The binder, an antibody Fv, covers a largely helical surface of a DUF6894 domain-containing protein from Methylobacterium. Neighbouring loops and strands complete the site, where acidic side chains lie among hydrophobic ones. Every structure and binding outcome here comes from computation, with no measurement behind it.

Target sequence: MPRYHFHIIDGRTLLDPEGVELPDAAGARDEALRLVGEILRDPVQSVAFGSRWRLEATDSAGNLLLGLDLSLPVAAPAGG

Starting binder: VH: EVKLVESEGGLVQPGSSMKFSCTASGFHFYIYSMAWVRQVPGKGLEWVANINAEDGSTDYLDSLKSRFIISRDNAKNILYLQMSSLKSEDTATYYCARIAFNGLLYYWGQGTTLTVSS VL: DIVMTQSQKFMSTSVGDRVSVTCKASQNIDDDLAWYQQKPGQSPKALIYSATTRLSGVPDRFTGSGSGTDFTLTINNVQSEDLAYFCQQYYTSIYTFGGGTKLEIK

Modelled complex:
Amino acid sequence: MPRYHFHIIDGRTLLDPEGVELPDAAGARDEALRLVGEILRDPVQSVAFGSRWRLEATDSAGNLLLGLDLSLPVAAPAGG
Amino acid sequence: EVKLVESEGGLVQPGSSMKFSCTASGFHFYIYSMAWVRQVPGKGLEWVANINAEDGSTDYLDSLKSRFIISRDNAKNILYLQMSSLKSEDTATYYCARIAFNGLLYYWGQGTTLTVSS
Amino acid sequence: DIVMTQSQKFMSTSVGDRVSVTCKASQNIDDDLAWYQQKPGQSPKALIYSATTRLSGVPDRFTGSGSGTDFTLTINNVQSEDLAYFCQQYYTSIYTFGGGTKLEIK
């Protein structure tokens, strides 16, 4: 099975050096979407990132298969 | 559903070694830094060690650096704590916890108890 | 390591009261402070992060305040369980805790 890596970039870089074996690039794209969904649904992780972050799925040679840019600006509370 | 399950605790004699494991499920384990935190019965929480997801670097409570080793197996989704030269003061409940990207400990295991007694 | 001090180990109170649990850091930690609740026989539960921000689902009777070195968890309308409260700093990667404060409810 080919090996794929899922990296998170939010001002710092969280590399996935080990990766996971998945059947193909379509499976890797599905896994990337599941990972993003996990983070966005998490009550702590969704507020732990800054206003912008990125997930990158690559094959073992480092070729980019999917890049997802996320932007979540939070409006300042009204006075008081 | 995020789940962290520590291995069974035990009773050991001073000077012994022990290894705890924490099996993780319900999330992509490899992207999260992980921690061990302990609690002496009836006392407060004490940070033991953490392991950084980015580079595998580790930090320890200064008094434990020489005797405790944190490690992880990302292929198996397991966090470990190797404890050597155990002392009676190491008697505690040990918790596995997932470190949020901002440093908060939101997800905790149920805890496992180590008793060090002659 | 940053030392977190909760000077009151035990506090006697009654249901419906307002209590304040204090926490002092040995150096400036900005607002990188969390508060945890622990019930007997259970793992800790996070209540507040960034010194003042309640986690989702935490009742508004819990209020965090302070910054720098002096922090307070205020609990309004205290309820009828023995509960322990811990502060924790995450300013450094050695995330030290306060010694804890236990409420004794009459």

Residues are numbered sequentially along each chain, not by an antibody scheme. Each variant is compared with the parent sequence, the best design up to that point.

## Variant 1

What happens with heavy Phe27Leu + Arg98Tyr + Tyr107Trp?

Prediction: Binding is far worse, and the variant has no reliable placement on the target. In the parent sequence, heavy Phe27 grazes target Glu38, while heavy Arg98 forms a salt bridge and heavy Tyr107 a hydrogen bond with target Asp42. Removing that carboxylate's partners is a plausible cause, though no swap is tested alone.

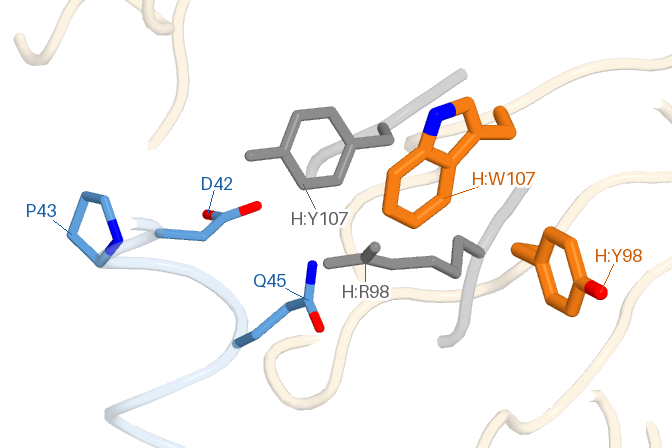
Heavy Arg98Tyr + Tyr107Trp near target Asp42, Pro43 and Gln45, with old side chains gray, new ones orange and target residues blue. Here and below, any dashes link polar atoms that lie close in one sampled model; the text counts only contacts that most of the models share.

## Variant 2

How does heavy Ala100Val, in CDR-H3, compare?

Prediction: It binds about as well, so the parent sequence stays. Valine keeps alanine's contact with target Val44 and adds target Gln45, and light Leu55 also reaches target Val44. However, heavy Phe101 loses target Leu14, Phe49 and its backbone hydrogen bond to Gln45. The gains and losses may cancel.

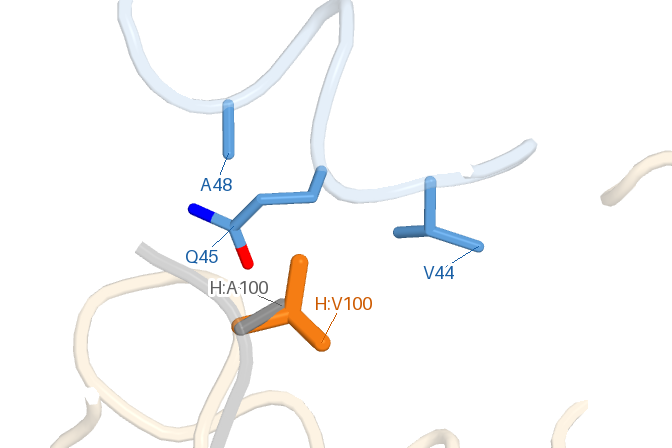
Heavy Ala100Val beside target Val44, Gln45 and Ala48.

## Variant 3

What follows from heavy Tyr30Thr + Tyr106Gln?

Prediction: This pair binds better and becomes the parent sequence. In CDR-H1, heavy Tyr30 rested against target Asp16, which threonine only brushes. In CDR-H3, heavy Tyr106 lay against target Pro43 and Val44, whereas glutamine keeps Val44 and hydrogen-bonds to Asp42 and Gln45. An amide seems well suited to these polar partners, but the credit belongs to the pair.

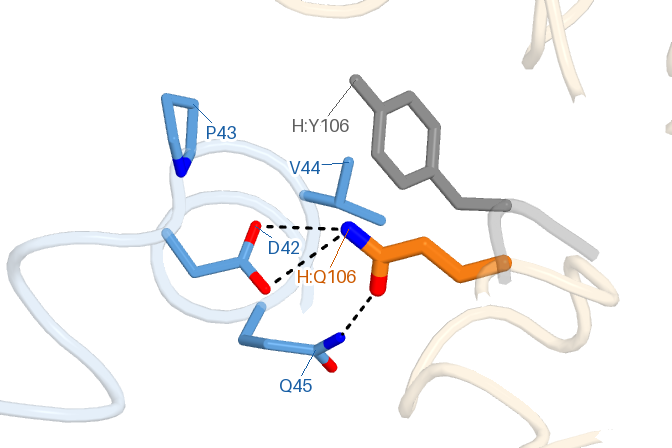
Heavy Tyr106Gln with target Asp42, Pro43, Val44 and Gln45.

## Variant 4

What does heavy Phe101Tyr + light Asp31Gly + light Tyr49Arg do?

Prediction: The variant binds far worse, with no dependable model of the complex. Heavy Phe101 had touched target Ile39, Gln45 and Phe49, and framework residue light Tyr49 had covered target Val44. Light Asp31 had no lasting contact. Adding a hydroxyl and a charge at largely nonpolar contacts may be costly.

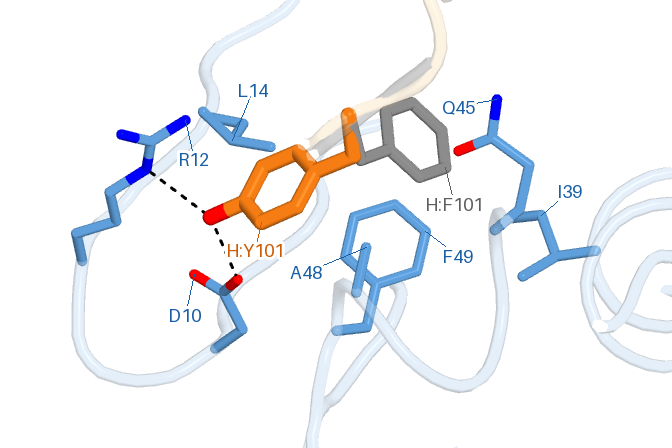
Heavy Phe101Tyr near target Leu14, Ile39, Gln45, Ala48 and Phe49.

## Variant 5

How does heavy Gln106Tyr + light Ser93Asn fare?

Prediction: It binds worse. Tyrosine regains target Pro43 but gives up glutamine's hydrogen bonds to target Asp42 and Gln45, and light Tyr49 and Leu55 lose target Val44. Neither residue at light 93 contacts the target steadily. Together with variant 3, this suggests a preference for glutamine at heavy 106.

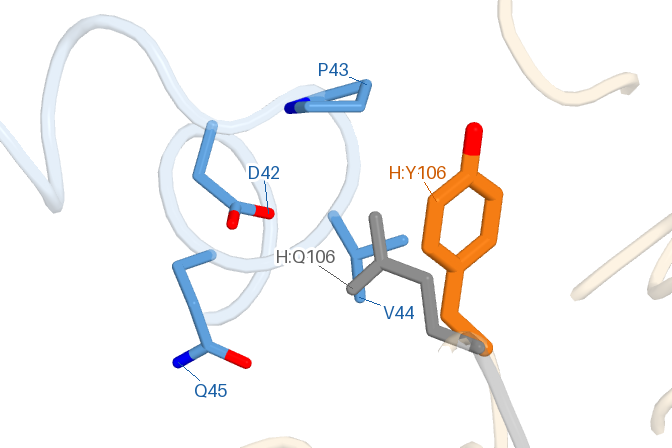
Heavy Gln106Tyr among target Asp42, Pro43, Val44 and Gln45.

## Variant 6

What is the effect of heavy Ile99Met, in CDR-H3?

Prediction: Binding is worse. Neither side chain engages the target steadily, and the contacts gained elsewhere do not explain the decline. Branched isoleucine may support the loop better than flexible methionine.

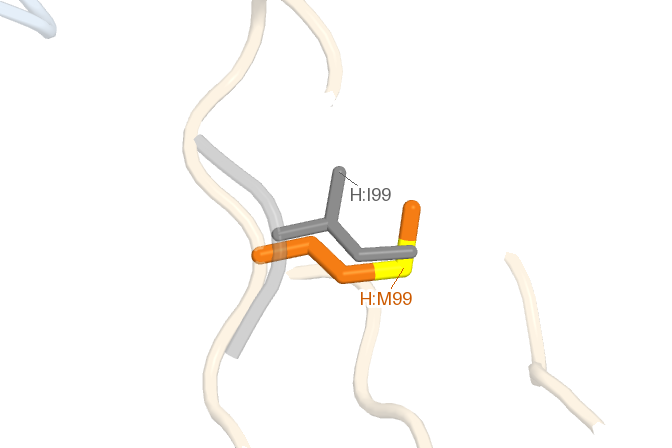
Heavy Ile99Met, with no target residue near enough to draw.

## Variant 7

Where does heavy His28Tyr + Gln106Lys lead?

Prediction: It leads to far worse binding and an uncertain binding position. Heavy His28 of CDR-H1 had sat against target Phe6 and Leu35, with a hydrogen bond to Glu31 and a backbone hydrogen bond to Glu38. Heavy Gln106 had bonded to target Asp42 and Gln45. Either swap could disturb these polar networks, even though lysine complements aspartate in charge.

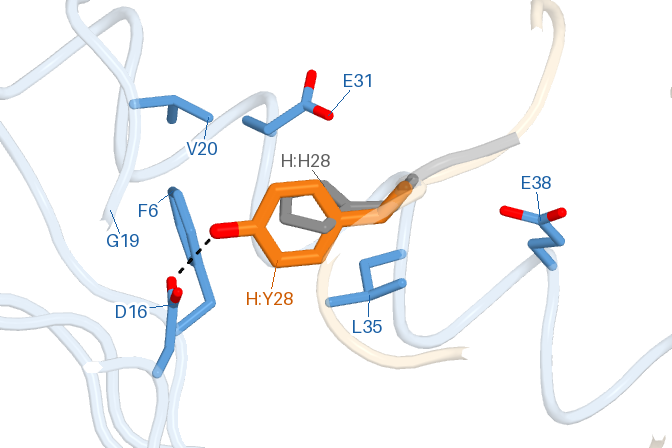
Heavy His28Tyr near target Phe6, Glu31, Leu35 and Glu38.

## Variant 8

What comes of heavy Ile31Val + Phe101Ile + Asn102Trp?

Prediction: The trio binds far worse, leaving no trustworthy complex. Heavy Ile31 had met target Leu35, heavy Phe101 had reached target Ile39 and Phe49, and heavy Asn102 had skimmed target Val44 and Ala48. Shrinking the hydrophobic side chains while adding a bulky indole may spoil the fit.

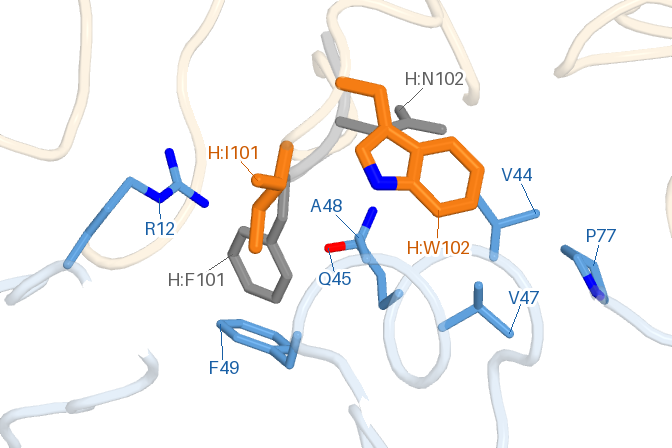
Heavy Phe101Ile + Asn102Trp near target Val44, Gln45, Ala48 and Phe49.

## Variant 9

What about light Asp30Gly, in CDR-L1?

Prediction: Binding is essentially unchanged, and the swap is not kept. Neither residue has a regular partner on the target, which fits a position outside the interface.

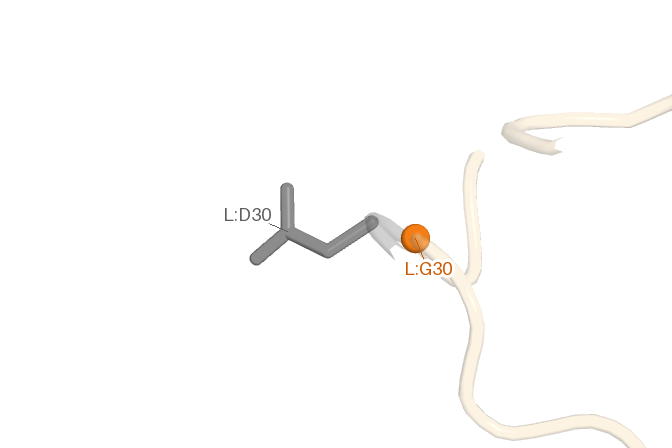
Light Asp30Gly, with no target residue within drawing range.

## Variant 10

How does heavy Thr30Phe change things?

Prediction: The variant binds better and is the new parent sequence. Threonine only grazed target Asp16 and Val20, while phenylalanine rests against Asp16. Nearby, heavy His28 leaves target Phe6, gains Arg34 and recovers a hydrogen bond to Glu38. The ring probably fills space beside target Phe6 and Leu35 and helps seat CDR-H1.

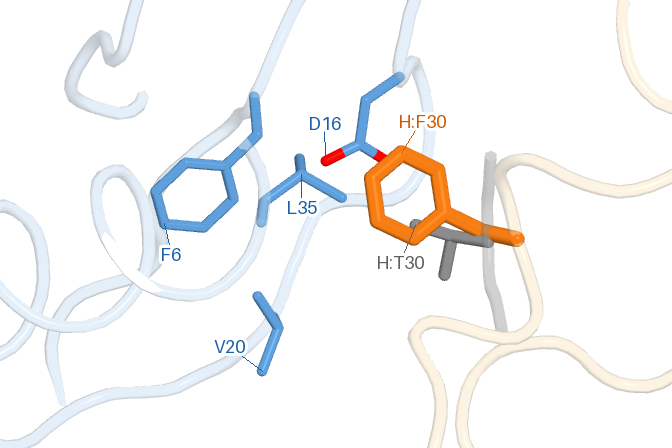
Heavy Thr30Phe beside target Phe6, Asp16, Val20 and Leu35.

## Variant 11

What results from heavy Glu54Lys + Phe101Trp + Tyr107Ala?

Prediction: Binding is worse. In CDR-H2, heavy 54 moves from target Leu14 to Arg12, bringing like charges together. At heavy 101, tryptophan keeps target Ala48 and Phe49 and adds Leu14, but stops lying against Gln45. Heavy 107 loses its faint contact with target Asp42. Charge repulsion is one possible explanation.

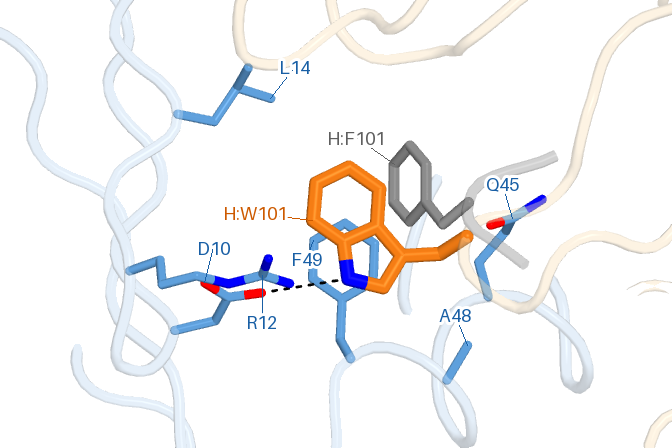
Heavy Phe101Trp with target Arg12, Leu14, Gln45, Ala48 and Phe49.

## Variant 12

How does heavy Ile99Met + light Ile94Pro perform?

Prediction: This pair binds worse. Neither position contacts the target consistently before or after, yet heavy Phe101 loses its packing against target Gln45 and heavy Gln106 its hydrogen bond to that residue. The methionine was already unfavorable alone, so the part played by the CDR-L3 proline is unclear.

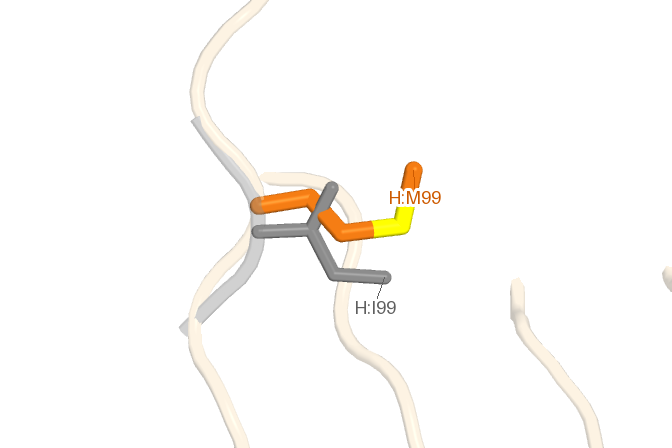
Heavy Ile99Met, with no target residue close enough to show.

## Variant 13

What happens with heavy Glu54Ser + Phe101Tyr + Asn102Gln?

Prediction: The combination binds worse. At heavy 101, tyrosine retains target Ala48 but loses Phe49 and Gln45, including the backbone hydrogen bond. Heavy Ser54 hardly reaches target Leu14, and heavy Gln102 loses asparagine's glancing contact with target Val44. The thinner interface probably accounts for the decline.

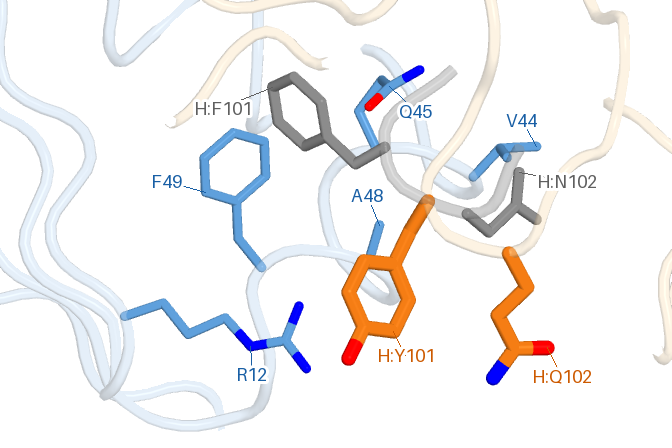
Heavy Phe101Tyr + Asn102Gln near target Val44, Gln45, Ala48 and Phe49.

## Variant 14

What does heavy Phe30Trp + Tyr32Pro + Phe101Ala bring?

Prediction: It brings far worse binding, with no settled arrangement on the target. Heavy Phe30 had rested on target Asp16, heavy Tyr32 had hydrogen-bonded to target Glu38, and heavy Phe101 had covered target Gln45, Ala48 and Phe49. Proline cannot supply tyrosine's bond and may distort CDR-H1, while alanine lacks the ring's reach.

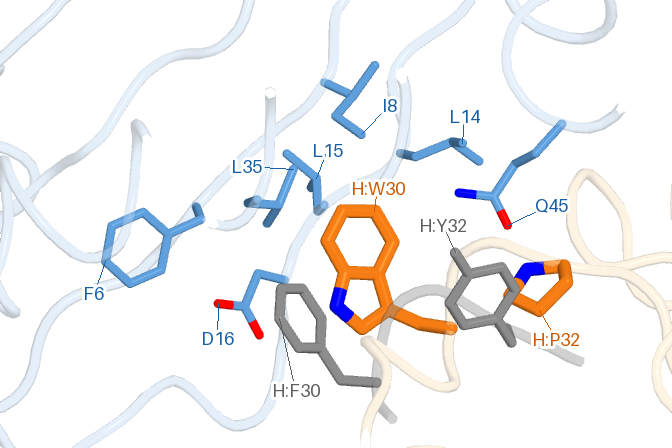
Heavy Phe30Trp + Tyr32Pro near target Phe6, Leu14, Asp16, Leu35 and Gln45.

## Variant 15

How does heavy Phe30Asn compare?

Prediction: Asparagine binds worse. It replaces the ring's packing against target Asp16 with a hydrogen bond, and heavy Ile31 loses target Ile39. As with threonine, a small polar side chain seems to offer less here than phenylalanine's broad nonpolar face.

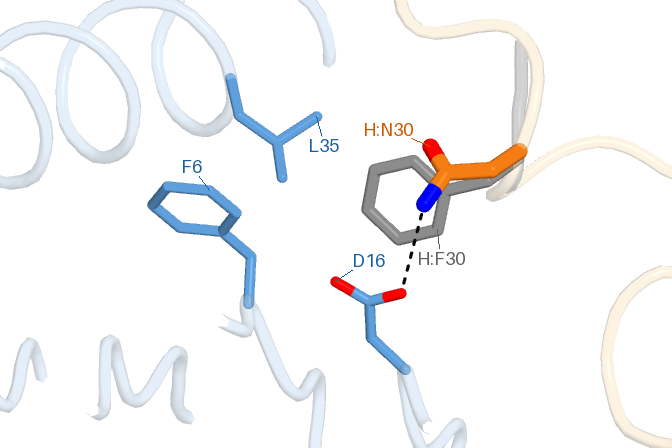
Heavy Phe30Asn beside target Phe6, Asp16 and Leu35.

## Variant 16

What follows from heavy Asn102Glu + light Thr52Ser + light Tyr95Leu?

Prediction: The variant binds better and becomes the parent sequence. Heavy Asn102 had brushed target Val44, but none of the new residues touches the target steadily. Elsewhere, heavy Glu54 gains a salt bridge with target Arg12, heavy Phe30 meets target Leu35, and heavy Ala100 reaches target Val44, while heavy Phe101 loses target Gln45 and Phe49. The benefit appears indirect and cannot be assigned to one swap.

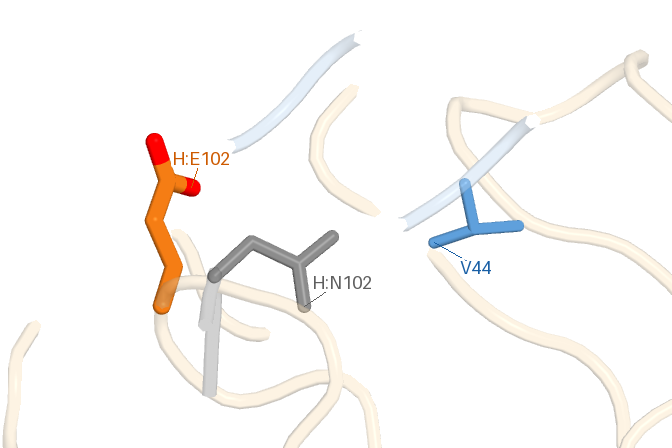
Heavy Asn102Glu near target Val44.

## What the target wants

Variant 16 is the best design overall. It is predicted to bind far better than the start, with a confidently modelled interface, and carries heavy Tyr30Phe + Asn102Glu + Tyr106Gln and light Thr52Ser + Tyr95Leu.

Final binder: VH: EVKLVESEGGLVQPGSSMKFSCTASGFHFFIYSMAWVRQVPGKGLEWVANINAEDGSTDYLDSLKSRFIISRDNAKNILYLQMSSLKSEDTATYYCARIAFEGLLQYWGQGTTLTVSS VL: DIVMTQSQKFMSTSVGDRVSVTCKASQNIDDDLAWYQQKPGQSPKALIYSASTRLSGVPDRFTGSGSGTDFTLTINNVQSEDLAYFCQQYYTSILTFGGGTKLEIK

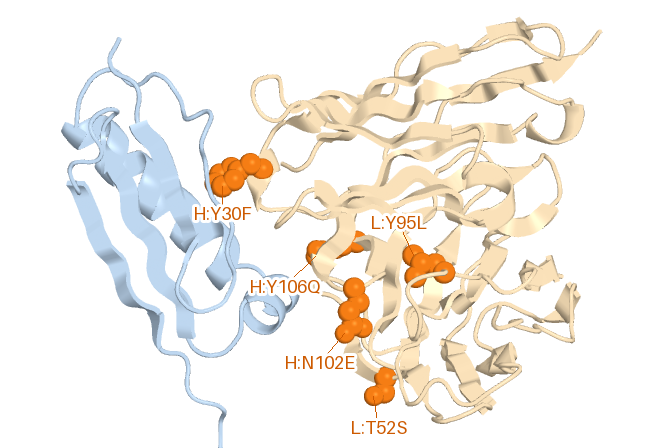
The final complex, with the target pale blue, the binder pale orange and side chains that differ from the start as orange spheres.

The predictions favor an interface carried mostly by the heavy chain, with polar partners for the target's charges. Heavy His28 bonds to target Glu31 and Glu38, heavy Tyr32 to target Glu38, and heavy Arg98 and Gln106 to target Asp42. An acidic residue at heavy 54 complements target Arg12.

The nonpolar patches call for hydrophobic cover. Heavy Phe30 and Ile31 together cover target Phe6, Leu14, Leu35 and Ile39, while heavy Ala100 and Phe101 and light Tyr49 and Leu55 surround target Val44.

Single swaps argue against threonine or asparagine at heavy 30 and methionine at heavy 99. The predictions also discourage replacing heavy Phe101 or removing the partners of target Glu38 and Asp42, although that evidence comes only from combined swaps.